Interviewer: A lysine on a strand of elongation factor P from Deinococcus deserti sits between acidic side chains of an antibody Fv.

The target is: MISVTELRNGTKVEMDGGLWECLDYSHLKMGRGGAKVVTKFRNMETGSIVDRTFNSGEKLQDIYVEGKKMQYLYKDGADFMFMDMDTFEQVILPPSLVGDAAKFMKENTEVEVAMYGEKALTITLPNQVILKIVETDPGVRGDTVSGGTKPAKLETGAVVQVPLFVEQDTNVKVDTRTGQYLSRA

The starting Fv is: VH: QVQLVQSGAEVKKPGASVKVSCKASGYTFTDDDINWMRQAPGQGLEWMGWIDPKNGETTYADKFQGRVTFTLDTSISTAYMELSRLRSDDTAVYYCARENVKSSPMAFDKWGQGTLVTVSS VL: DVVMTQSPLSLPVTLGQPASISCRSSQSLQKFPSFTFLHWYLQKPGQSPQLLIYLASRRFWGVPDRFSGSGSGTDFTLKISRVEAEDVGVYYCMQFSEAPFTFGQGTKLEIK

Modelled complex:
Amino acid sequence: MISVTELRNGTKVEMDGGLWECLDYSHLKMGRGGAKVVTKFRNMETGSIVDRTFNSGEKLQDIYVEGKKMQYLYKDGADFMFMDMDTFEQVILPPSLVGDAAKFMKENTEVEVAMYGEKALTITLPNQVILKIVETDPGVRGDTVSGGTKPAKLETGAVVQVPLFVEQDTNVKVDTRTGQYLSRA
Amino acid sequence: QVQLVQSGAEVKKPGASVKVSCKASGYTFTDDDINWMRQAPGQGLEWMGWIDPKNGETTYADKFQGRVTFTLDTSISTAYMELSRLRSDDTAVYYCARENVKSSPMAFDKWGQGTLVTVSS
Amino acid sequence: DVVMTQSPLSLPVTLGQPASISCRSSQSLQKFPSFTFLHWYLQKPGQSPQLLIYLASRRFWGVPDRFSGSGSGTDFTLKISRVEAEDVGVYYCMQFSEAPFTFGQGTKLEIK
């Protein structure tokens, strides 16, 4: 249990039947003796963001969420197989948890998994990954009129827009947060 | 059907006190703060302060500190505002309002109908 | 005290036309990084005020989408895309960044 006046960015709590992370807070002084705490929380399971206001005397149940390093091994049917990098045990993560991260995750990619006890809450890729283009048009040499980009299929199956000069079999750096081409690697 | 129903209009002489009631219904009274505002005739709104119905804690605007008292009777879901040492410039319509604490501070999503207090000699 | 200045104070509008109300604060209402401490209220003739827009830009439940709020820092705007007869009344902005919490002087919207 913590007082709402102890909330800081990154504080994690259980409230309203969910697990939440404080993204921002502000103290509103209400004159003598009174205060309110205006907060923004992210649901750690759904990603939804809400605003909440508390009176300064309220308390919340703080929680501990551990960041675990894991390495992606392979896909087994619909499930994704990982290795815990501390214990070396294999861990199955469901496709609902992996979500769109699969678009940029090749074998041996290291990820961070937020854990509440034994429950996995979220997966975070490195901000940038290097992936190989397996299919794209050969490039339209000299044609710079139509937008200057073309679709390219990555080894993970995802499609990204690349400059026209980028060829098949090129390793490219991709921003995993935006899904955008950054450079050739 | 959240309602806040206030007591009726009052006429007072300078130096007297007035106590306005605000009865809540249609929600759990202890969930949301009660704020008090006033509006002088032909003029804008003025915030007076609030009370937390869970614990009775009060905050008064500095202008009213020492003259205003907010109280509760939680058994009948009623808030009270008492203003003492009345002056002619205290003539106004007085409002109670529910602050929807979960949404935002000062988000008054339900107001009482208002109580006219006239102070005249 | 934070002074809230509304413009115009009187706003005659033809039915179906847009309306725009300005509110300026004497100091920033932005609580860095996420919060803007400003609300808009409407007081219809003979009625108590009602909440329209909270936190500068969020429509309260049941408020028609012809109402919108915008702005940051010290300059804020309430817009009505198409004025209807039921929109007549006095519009107030309210700051709550610093006590005492203060309202603008009001903008009376009337149909021409």
């Amino acid at each position: 249990m913590i007082s709402v006046t102890e909330l800081r960015n990154g504080t994690k709590v259980e409230m309203d039947g969910g697990l939440w992370e404080c993204l921002d807070y502000s103290h509103l002084k209400m004159g003598r003796g009174g205060a309110k705490v205006v907060t923004k929380f992210r649901n750690m399971e759904t990603g939804s963001i809400v605003d909440r206001t508390f009176n300064s005397g309220e308390k919340l149940q703080d929680i501990y969420v551990e960041g675990k390093k894991m390495q992606y091994l392979y896909k087994d049917g619909a499930d994704f197989m990982f290795m815990d990098m501390d214990t070396f045990e294999q861990v199955i993560l469901p496709p609902s948890l992996v979500g769109d991260a699969a678009k940029f995750m090749k074998e041996n990619t290291e990820v961070e998994v937020a854990m509440y006890g034994e429950k996995a809450l979220t997966i975070t890729l490195p901000n940038q990954v290097i992936l190989k283009i397996v299919e794209t048009d050969p490039g339209v040499r000299g044609d710079t009129v139509s937008g200057g980009t073309k679709p390219a299929k990555l080894e993970t199956g995802a499609v990204v827009q690349v400059p026209l000069f980028v060829e098949q079999d090129t390793n490219v750096k991709v921003d995993t947060r935006t899904g955008q081409y950054l450079s050739r690697a | 059907q959240v309602q806040l129903v206030q007591s009726g209009a009052e006429v007072k002489k300078p130096g007297a006190s007035v106590k306005v009631s605000c009865k809540a219904s249609g929600y759990t009274f202890t969930d949301d703060d009660i704020n008090w505002m006033r509006q002088a005739p032909g003029q804008g709104l003025e915030w007076m302060g609030w009370i937390d119905p869970k614990n009775g804690e009060t905050t008064y605007a500095d202008k009213f500190q020492g003259r205003v008292t907010f109280t509760l009777d939680t058994s009948i879901s009623t808030a009270y505002m008492e203003l003492s040492r009345l002056r002619s410039d205290d003539t106004a319509v007085y409002y109670c309002a529910r602050e929807n604490v979960k949404s935002s501070p000062m988000a008054f999503d339900k107001w009482g109908q208002g109580t006219l207090v006239t102070v005249s000699s | 005290d934070v002074v809230m200045t509304q413009s115009p104070l009187s706003l005659p509008v033809t039915l179906g036309q847009p309306a725009s109300i300005s509110c300026r604060s004497s100091q920033s209402l932005q609580k860095f990084p996420s919060f803007t401490f400003l609300h808009w209220y409407l007081q219809k003739p003979g009625q108590s005020p009602q909440l329209l827009i909270y936190l500068a830009s969020r429509r309260f439940w049941g408020v028609p989408d012809r109402f919108s709020g915008s702005g940051s820092g010290t300059d804020f705007t309430l817009k009505i895309s198409r004025v209807e007869a039921e929109d007549v009344g006095v519009y107030y902005c309210m700051q709550f960044s610093e006590a005492p919490f203060t309202f603008g002087q009001g903008t009376k919207l009337e149909i021409k």

What surrounds that lysine?

Designer: It is target K36, salt-bridged to VH D33 and VH E99, near the target's hydrophobic L28, M30 and V38. Every structure and binding effect here is computed, not measured. Binder residues carry VH or VL, all others are the target's, and numbering is sequential along each chain. Each mutant is compared with the parent, the best design so far.

Interviewer: Evaluate the effect of VL F96S on affinity.

Designer: Predicted affinity increases, and this becomes the parent. The phenylalanine rests on L28, whereas serine only grazes L28 and M30. Meanwhile VH E99 gains a hydrogen bond to T53 and VH K102 a salt bridge to D16, though VH P105 loses some packing. Removing the ring may let CDR-H3 settle more favorably.

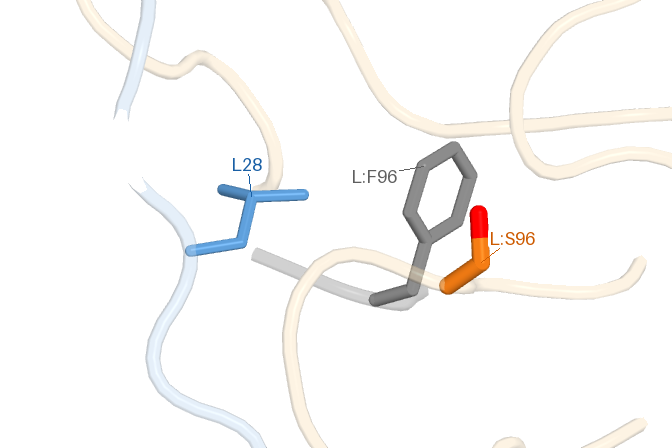
VL F96S beside target L28, with the old side chain gray, the new one orange and target residues blue. Dashes in these pictures mark polar contacts in a single prediction; the text counts only contacts that most of the models share.

Interviewer: Does VH V101K retain less affinity than the parent?

Designer: No, it is predicted to hold more, and it is carried forward. Lysine keeps valine's packing and backbone hydrogen bond with T53, and its charged tip reaches E58. That added salt bridge probably explains the gain.

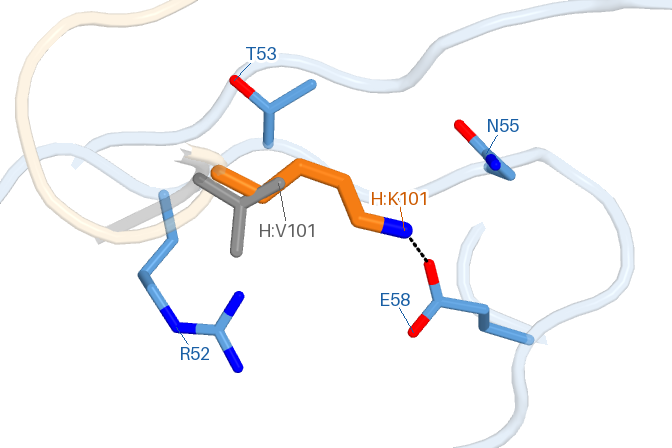
VH V101K with target R52, T53, N55 and E58.

Interviewer: What does VH P105D do to affinity?

Designer: It lowers predicted affinity, so proline stays. This CDR-H3 proline lies against V38 and D51, while aspartate merely brushes T53. A carboxylate probably sits poorly beside a hydrophobic residue and another acid, and the loop may miss proline's stiffness.

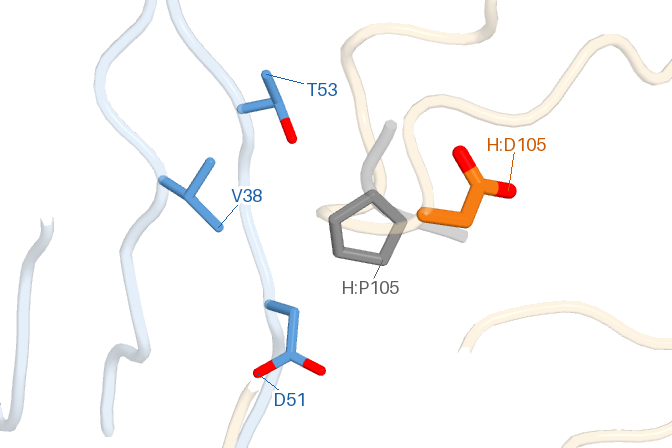
VH P105D with target V38, D51 and T53.

Interviewer: Is VH E99S with VL S96G/A99E an upgrade or a downgrade?

Designer: Neither; the prediction is a sideways move, and the parent stands. VH S99 gives up the salt bridge to K36, and VL G96 hardly meets L28. VL E99 keeps alanine's contact with M30 and adds a hydrogen bond to the G31 backbone. Gains and losses may cancel, or each may be small.

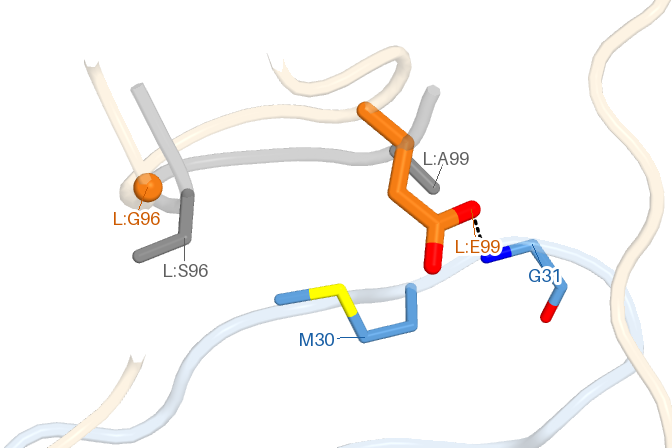
VL S96G/A99E with target M30 and G31.

Interviewer: What does VH K102H with VL F35E/S97F do to the strength of the complex?

Designer: It strengthens the modelled complex, giving a new parent. VH H102 stays against R52, trading the D16 salt bridge for a hydrogen bond to R52. VL E35 exchanges broad packing over Y25, S26, V38 and T39 for a salt bridge to K40. VL F97 covers L28, which serine scarcely reaches. No single substitution can take the credit.

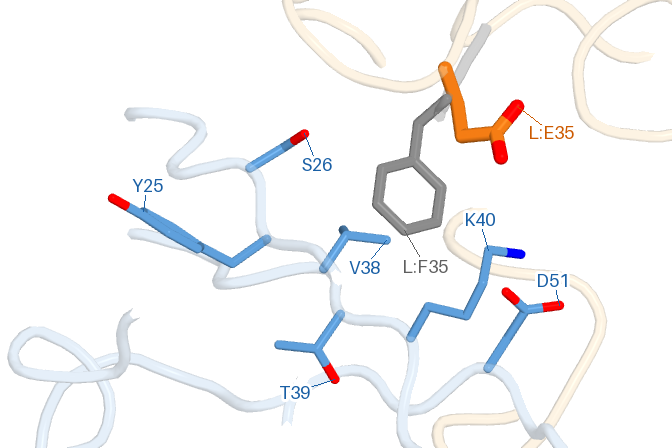
VL F35E with target Y25, S26, V38, T39 and K40.

Interviewer: Evaluate VH D33N/D52E with VL P33A/F37I.

Designer: Predicted affinity decreases sharply, and the mutant is dropped. VH N33 and VH E52 still hydrogen-bond to N55, but the neutral asparagine loses aspartate's salt bridge to K36. VL A33 loosens the contact with D24, and VL I37 keeps L28 but loses V38. Lost charge pairing and thinner packing are both plausible causes.

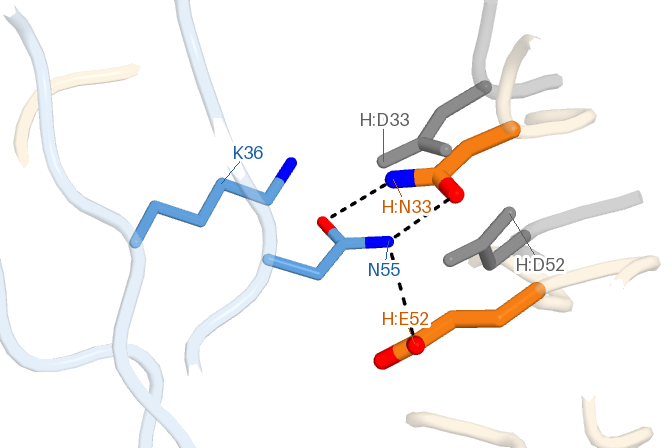
VH D33N/D52E with target K36 and N55.

Interviewer: Does VL F32S retain less affinity than the parent?

Designer: No, it is expected to retain about the same, so the parent stays. This CDR-L1 phenylalanine has no lasting contact with the target, and serine only skims D24 and S26, so little appears to be lost or gained.

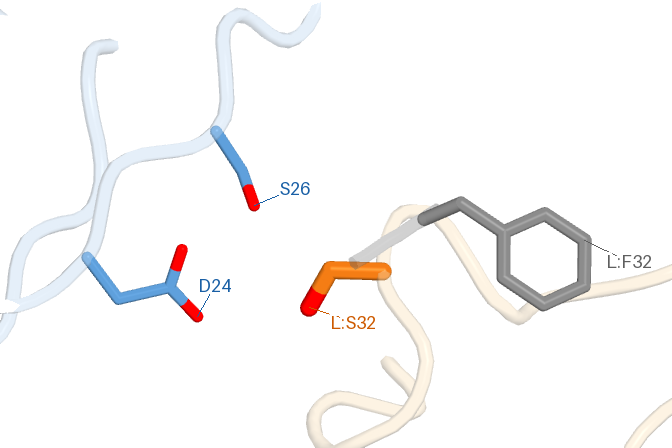
VL F32S with target D24 and S26.

Interviewer: What does VL E35F do to affinity?

Designer: Nothing meaningful; computed affinity holds steady, and glutamate stays. The restored ring gives up the K40 salt bridge and spreads over D24, Y25, S26, V38 and T39. A charge pair and a broad aromatic contact seem to be worth about the same here.

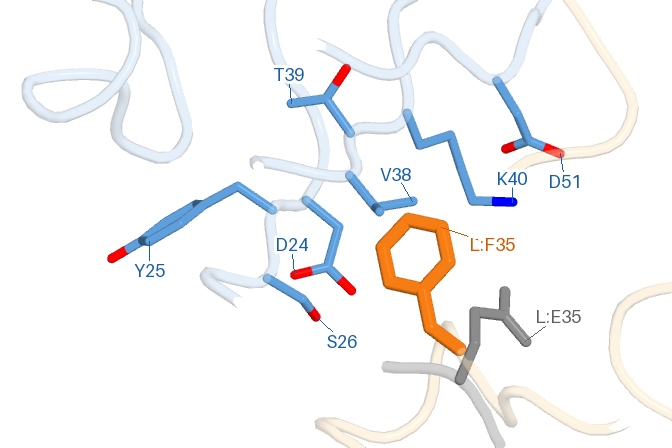
VL E35F with target D24, Y25, S26, V38, T39 and K40.

Interviewer: Is VH T59P/H102K with VL F32S/E35F an upgrade or a downgrade?

Designer: A predicted upgrade, and it becomes the parent. VL S32 now hydrogen-bonds to D24, S26 and the Y25 backbone, while VL F35 replaces the salt bridge with packing across V38, T39, K40 and D51. VH P59 loses threonine's faint contacts, and VH K102 stays on R52 without histidine's hydrogen bond. Neither VL substitution helps alone, so they may cooperate in seating CDR-L1, although the VH changes could also contribute.

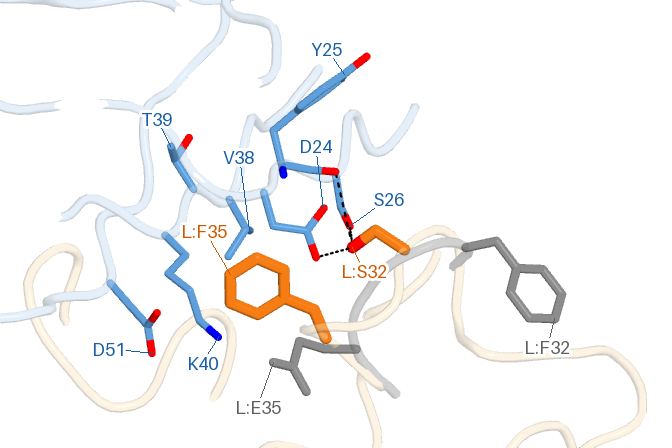
VL F32S/E35F with target D24, Y25, S26, V38, K40 and D51.

Interviewer: What does VH P59T/N100P with VL F97S/A99D do to the strength of the complex?

Designer: Nothing notable in the prediction, so none is kept. Both VH positions go from no stable contact to a glancing one. VL S97 loses the ring's hold on L28, while VL D99 adds a hydrogen bond to the G31 backbone. VL K31 moves onto L28 and VH K102 regains D16, which may compensate for the missing ring.

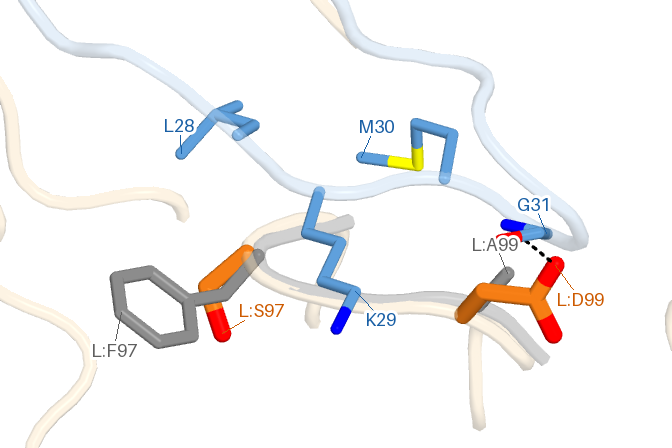
VL F97S/A99D with target L28, K29, M30 and G31.

Interviewer: Evaluate the effect of VL F35V.

Designer: Predicted affinity decreases greatly, so phenylalanine stays. The ring spans V38, T39, K40 and D51, but valine scarcely reaches V38, and VH P105 and VH M106 also lose packing. Valine offers neither phenylalanine's area nor glutamate's charge, which probably explains why it fares badly where those are interchangeable.

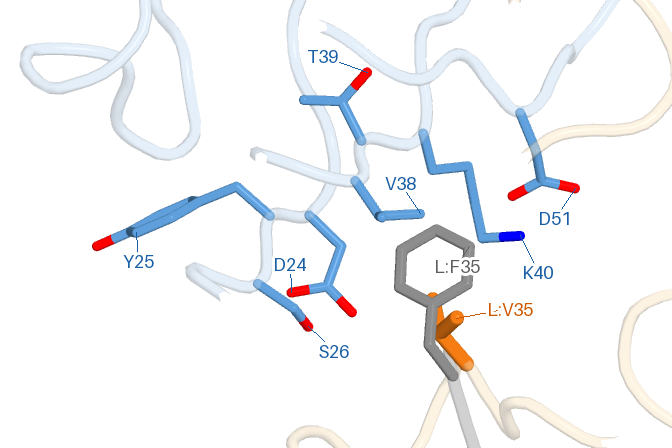
VL F35V with target V38, T39, K40 and D51.

Interviewer: Does VH K101S/M106S with VL F97T retain less affinity than the parent?

Designer: Yes, it is predicted to retain less and is set aside. VH S101 keeps the backbone hydrogen bond to T53 but loses the packing there and the E58 salt bridge. VH S106 cannot fill methionine's place against L28, K36 and V38, and VL T97 only grazes L28. All these side chains shrink, so the cost may be shared.

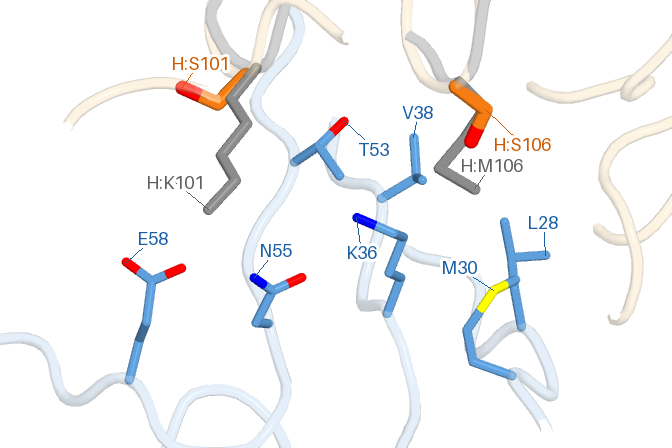
VH K101S/M106S with target L28, K36, V38, T53 and E58.

Interviewer: What does VH M106L do to affinity?

Designer: Modelled affinity holds steady, and methionine remains. Leucine loses L28 but still lies against K36 and V38, suggesting that a similarly sized hydrophobic side chain is enough.

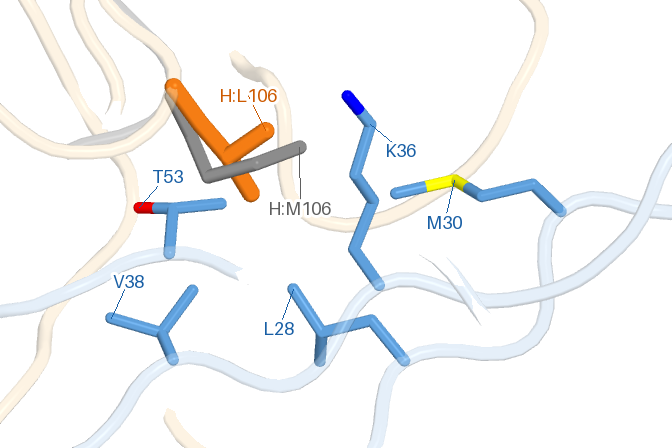
VH M106L with target L28, K36 and V38.

Interviewer: Is VL A99D an upgrade or a downgrade?

Designer: Neither, by prediction, so alanine stays. Aspartate keeps this CDR-L3 position on M30, adds packing against G31 and hydrogen-bonds to its backbone. That bond may only repay the cost of drawing a carboxylate away from water.

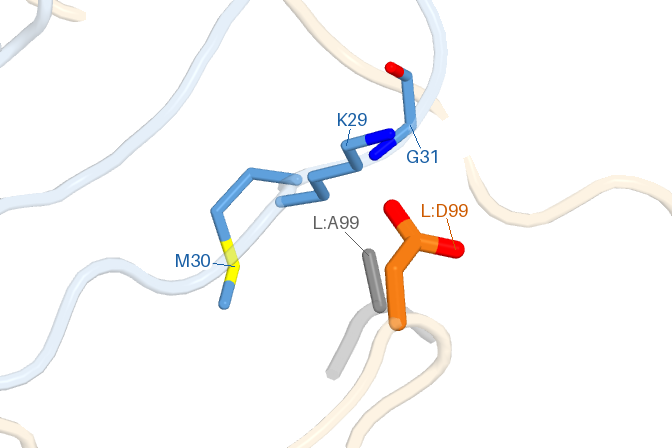
VL A99D with target K29, M30 and G31.

Interviewer: What does VH K101R do to the strength of the complex?

Designer: Nothing notable is predicted, and lysine is retained. Arginine makes the same contacts with T53 and the same salt bridge to E58, so length and positive charge appear to be what count. A new salt bridge between VH D62 and R32 brings no evident benefit.

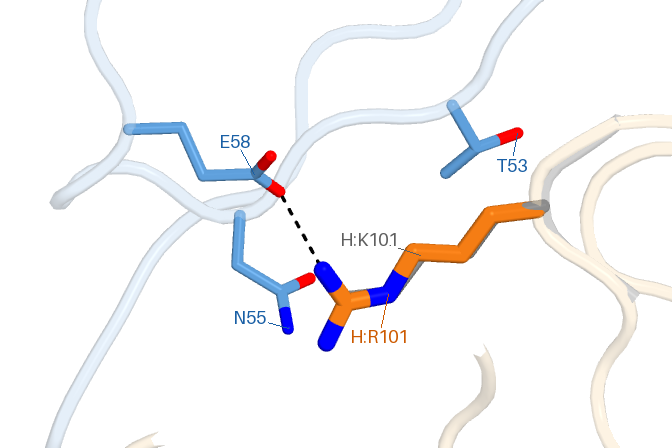
VH K101R with target T53, N55 and E58.

Interviewer: Evaluate the effect of VL S32N/P33M/F35L.

Designer: Predicted affinity decreases, and the parent stands. VL N32 preserves serine's hydrogen bonds, while VL M33 loses proline's light touch on D24. VL L35 meets Y25, V38 and T39 but leaves K40 and D51, and VL S34 loses contacts with D24. The missing ring may matter, as the valine mutant suggests, but removing proline could also loosen the loop.

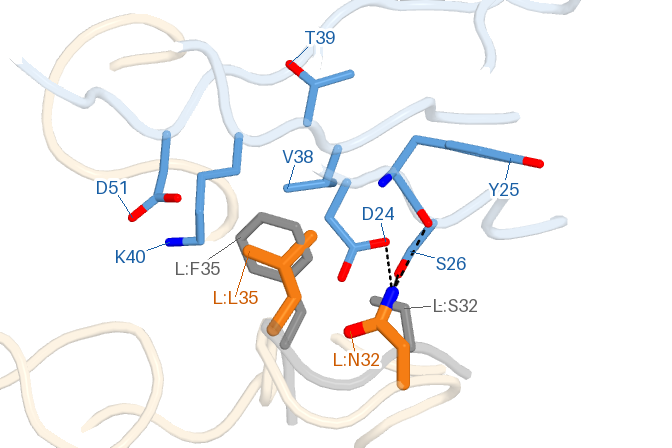
VL S32N/F35L with target D24, Y25, S26, V38, T39 and K40.

Interviewer: Which design ranks best overall?

Designer: The one carrying VH T59P/V101K and VL F32S/F96S/S97F: VH: QVQLVQSGAEVKKPGASVKVSCKASGYTFTDDDINWMRQAPGQGLEWMGWIDPKNGETPYADKFQGRVTFTLDTSISTAYMELSRLRSDDTAVYYCARENKKSSPMAFDKWGQGTLVTVSS VL: DVVMTQSPLSLPVTLGQPASISCRSSQSLQKSPSFTFLHWYLQKPGQSPQLLIYLASRRFWGVPDRFSGSGSGTDFTLKISRVEAEDVGVYYCMQSFEAPFTFGQGTKLEIK

It is predicted to bind far better than the start, with moderate confidence in the modelled interface.

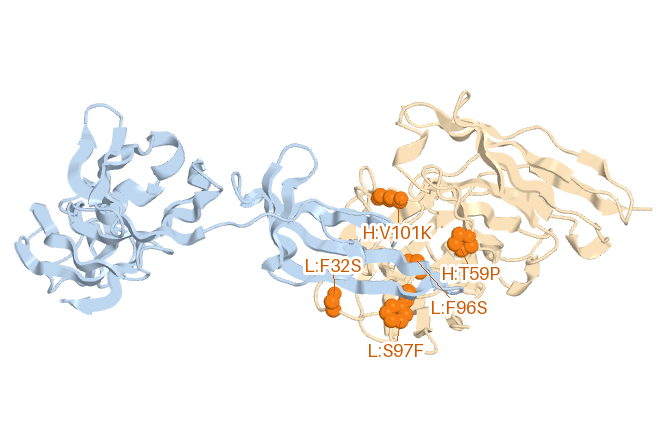
The whole final complex, target pale blue and binder pale orange, with side chains that differ from the start as orange spheres.

Interviewer: What does this target want from a binder?

Designer: The predictions favor hydrophobic cover over its strands, bordered by matching charges. VH P105, methionine or leucine at VH 106, and VL F37 cover the region around V38. VL F97 adds cover on L28, though its own worth is uncertain, and VH W50 and VL F101 meet M30. VL 96 does better as serine than as phenylalanine, so bulk is not useful everywhere.

They also favor a long positive side chain at VH 101 to reach E58. VL 35 does well with a broad aromatic ring or, in the setting where it is tried, a glutamate paired with K40. The best model keeps VH D33 and VH E99 around K36 and VL R58 beside D51, with a small polar residue at VL 32 bonding to D24, Y25 and S26.

The predictions argue against aspartate at VH 105 and valine at VL 35. They also disfavor shrinking VH 101, VH 106 and VL 97 together, and the combination that neutralizes VH D33 while trimming VL F37. An extra hydrogen bond to G31 is not expected to improve binding on its own.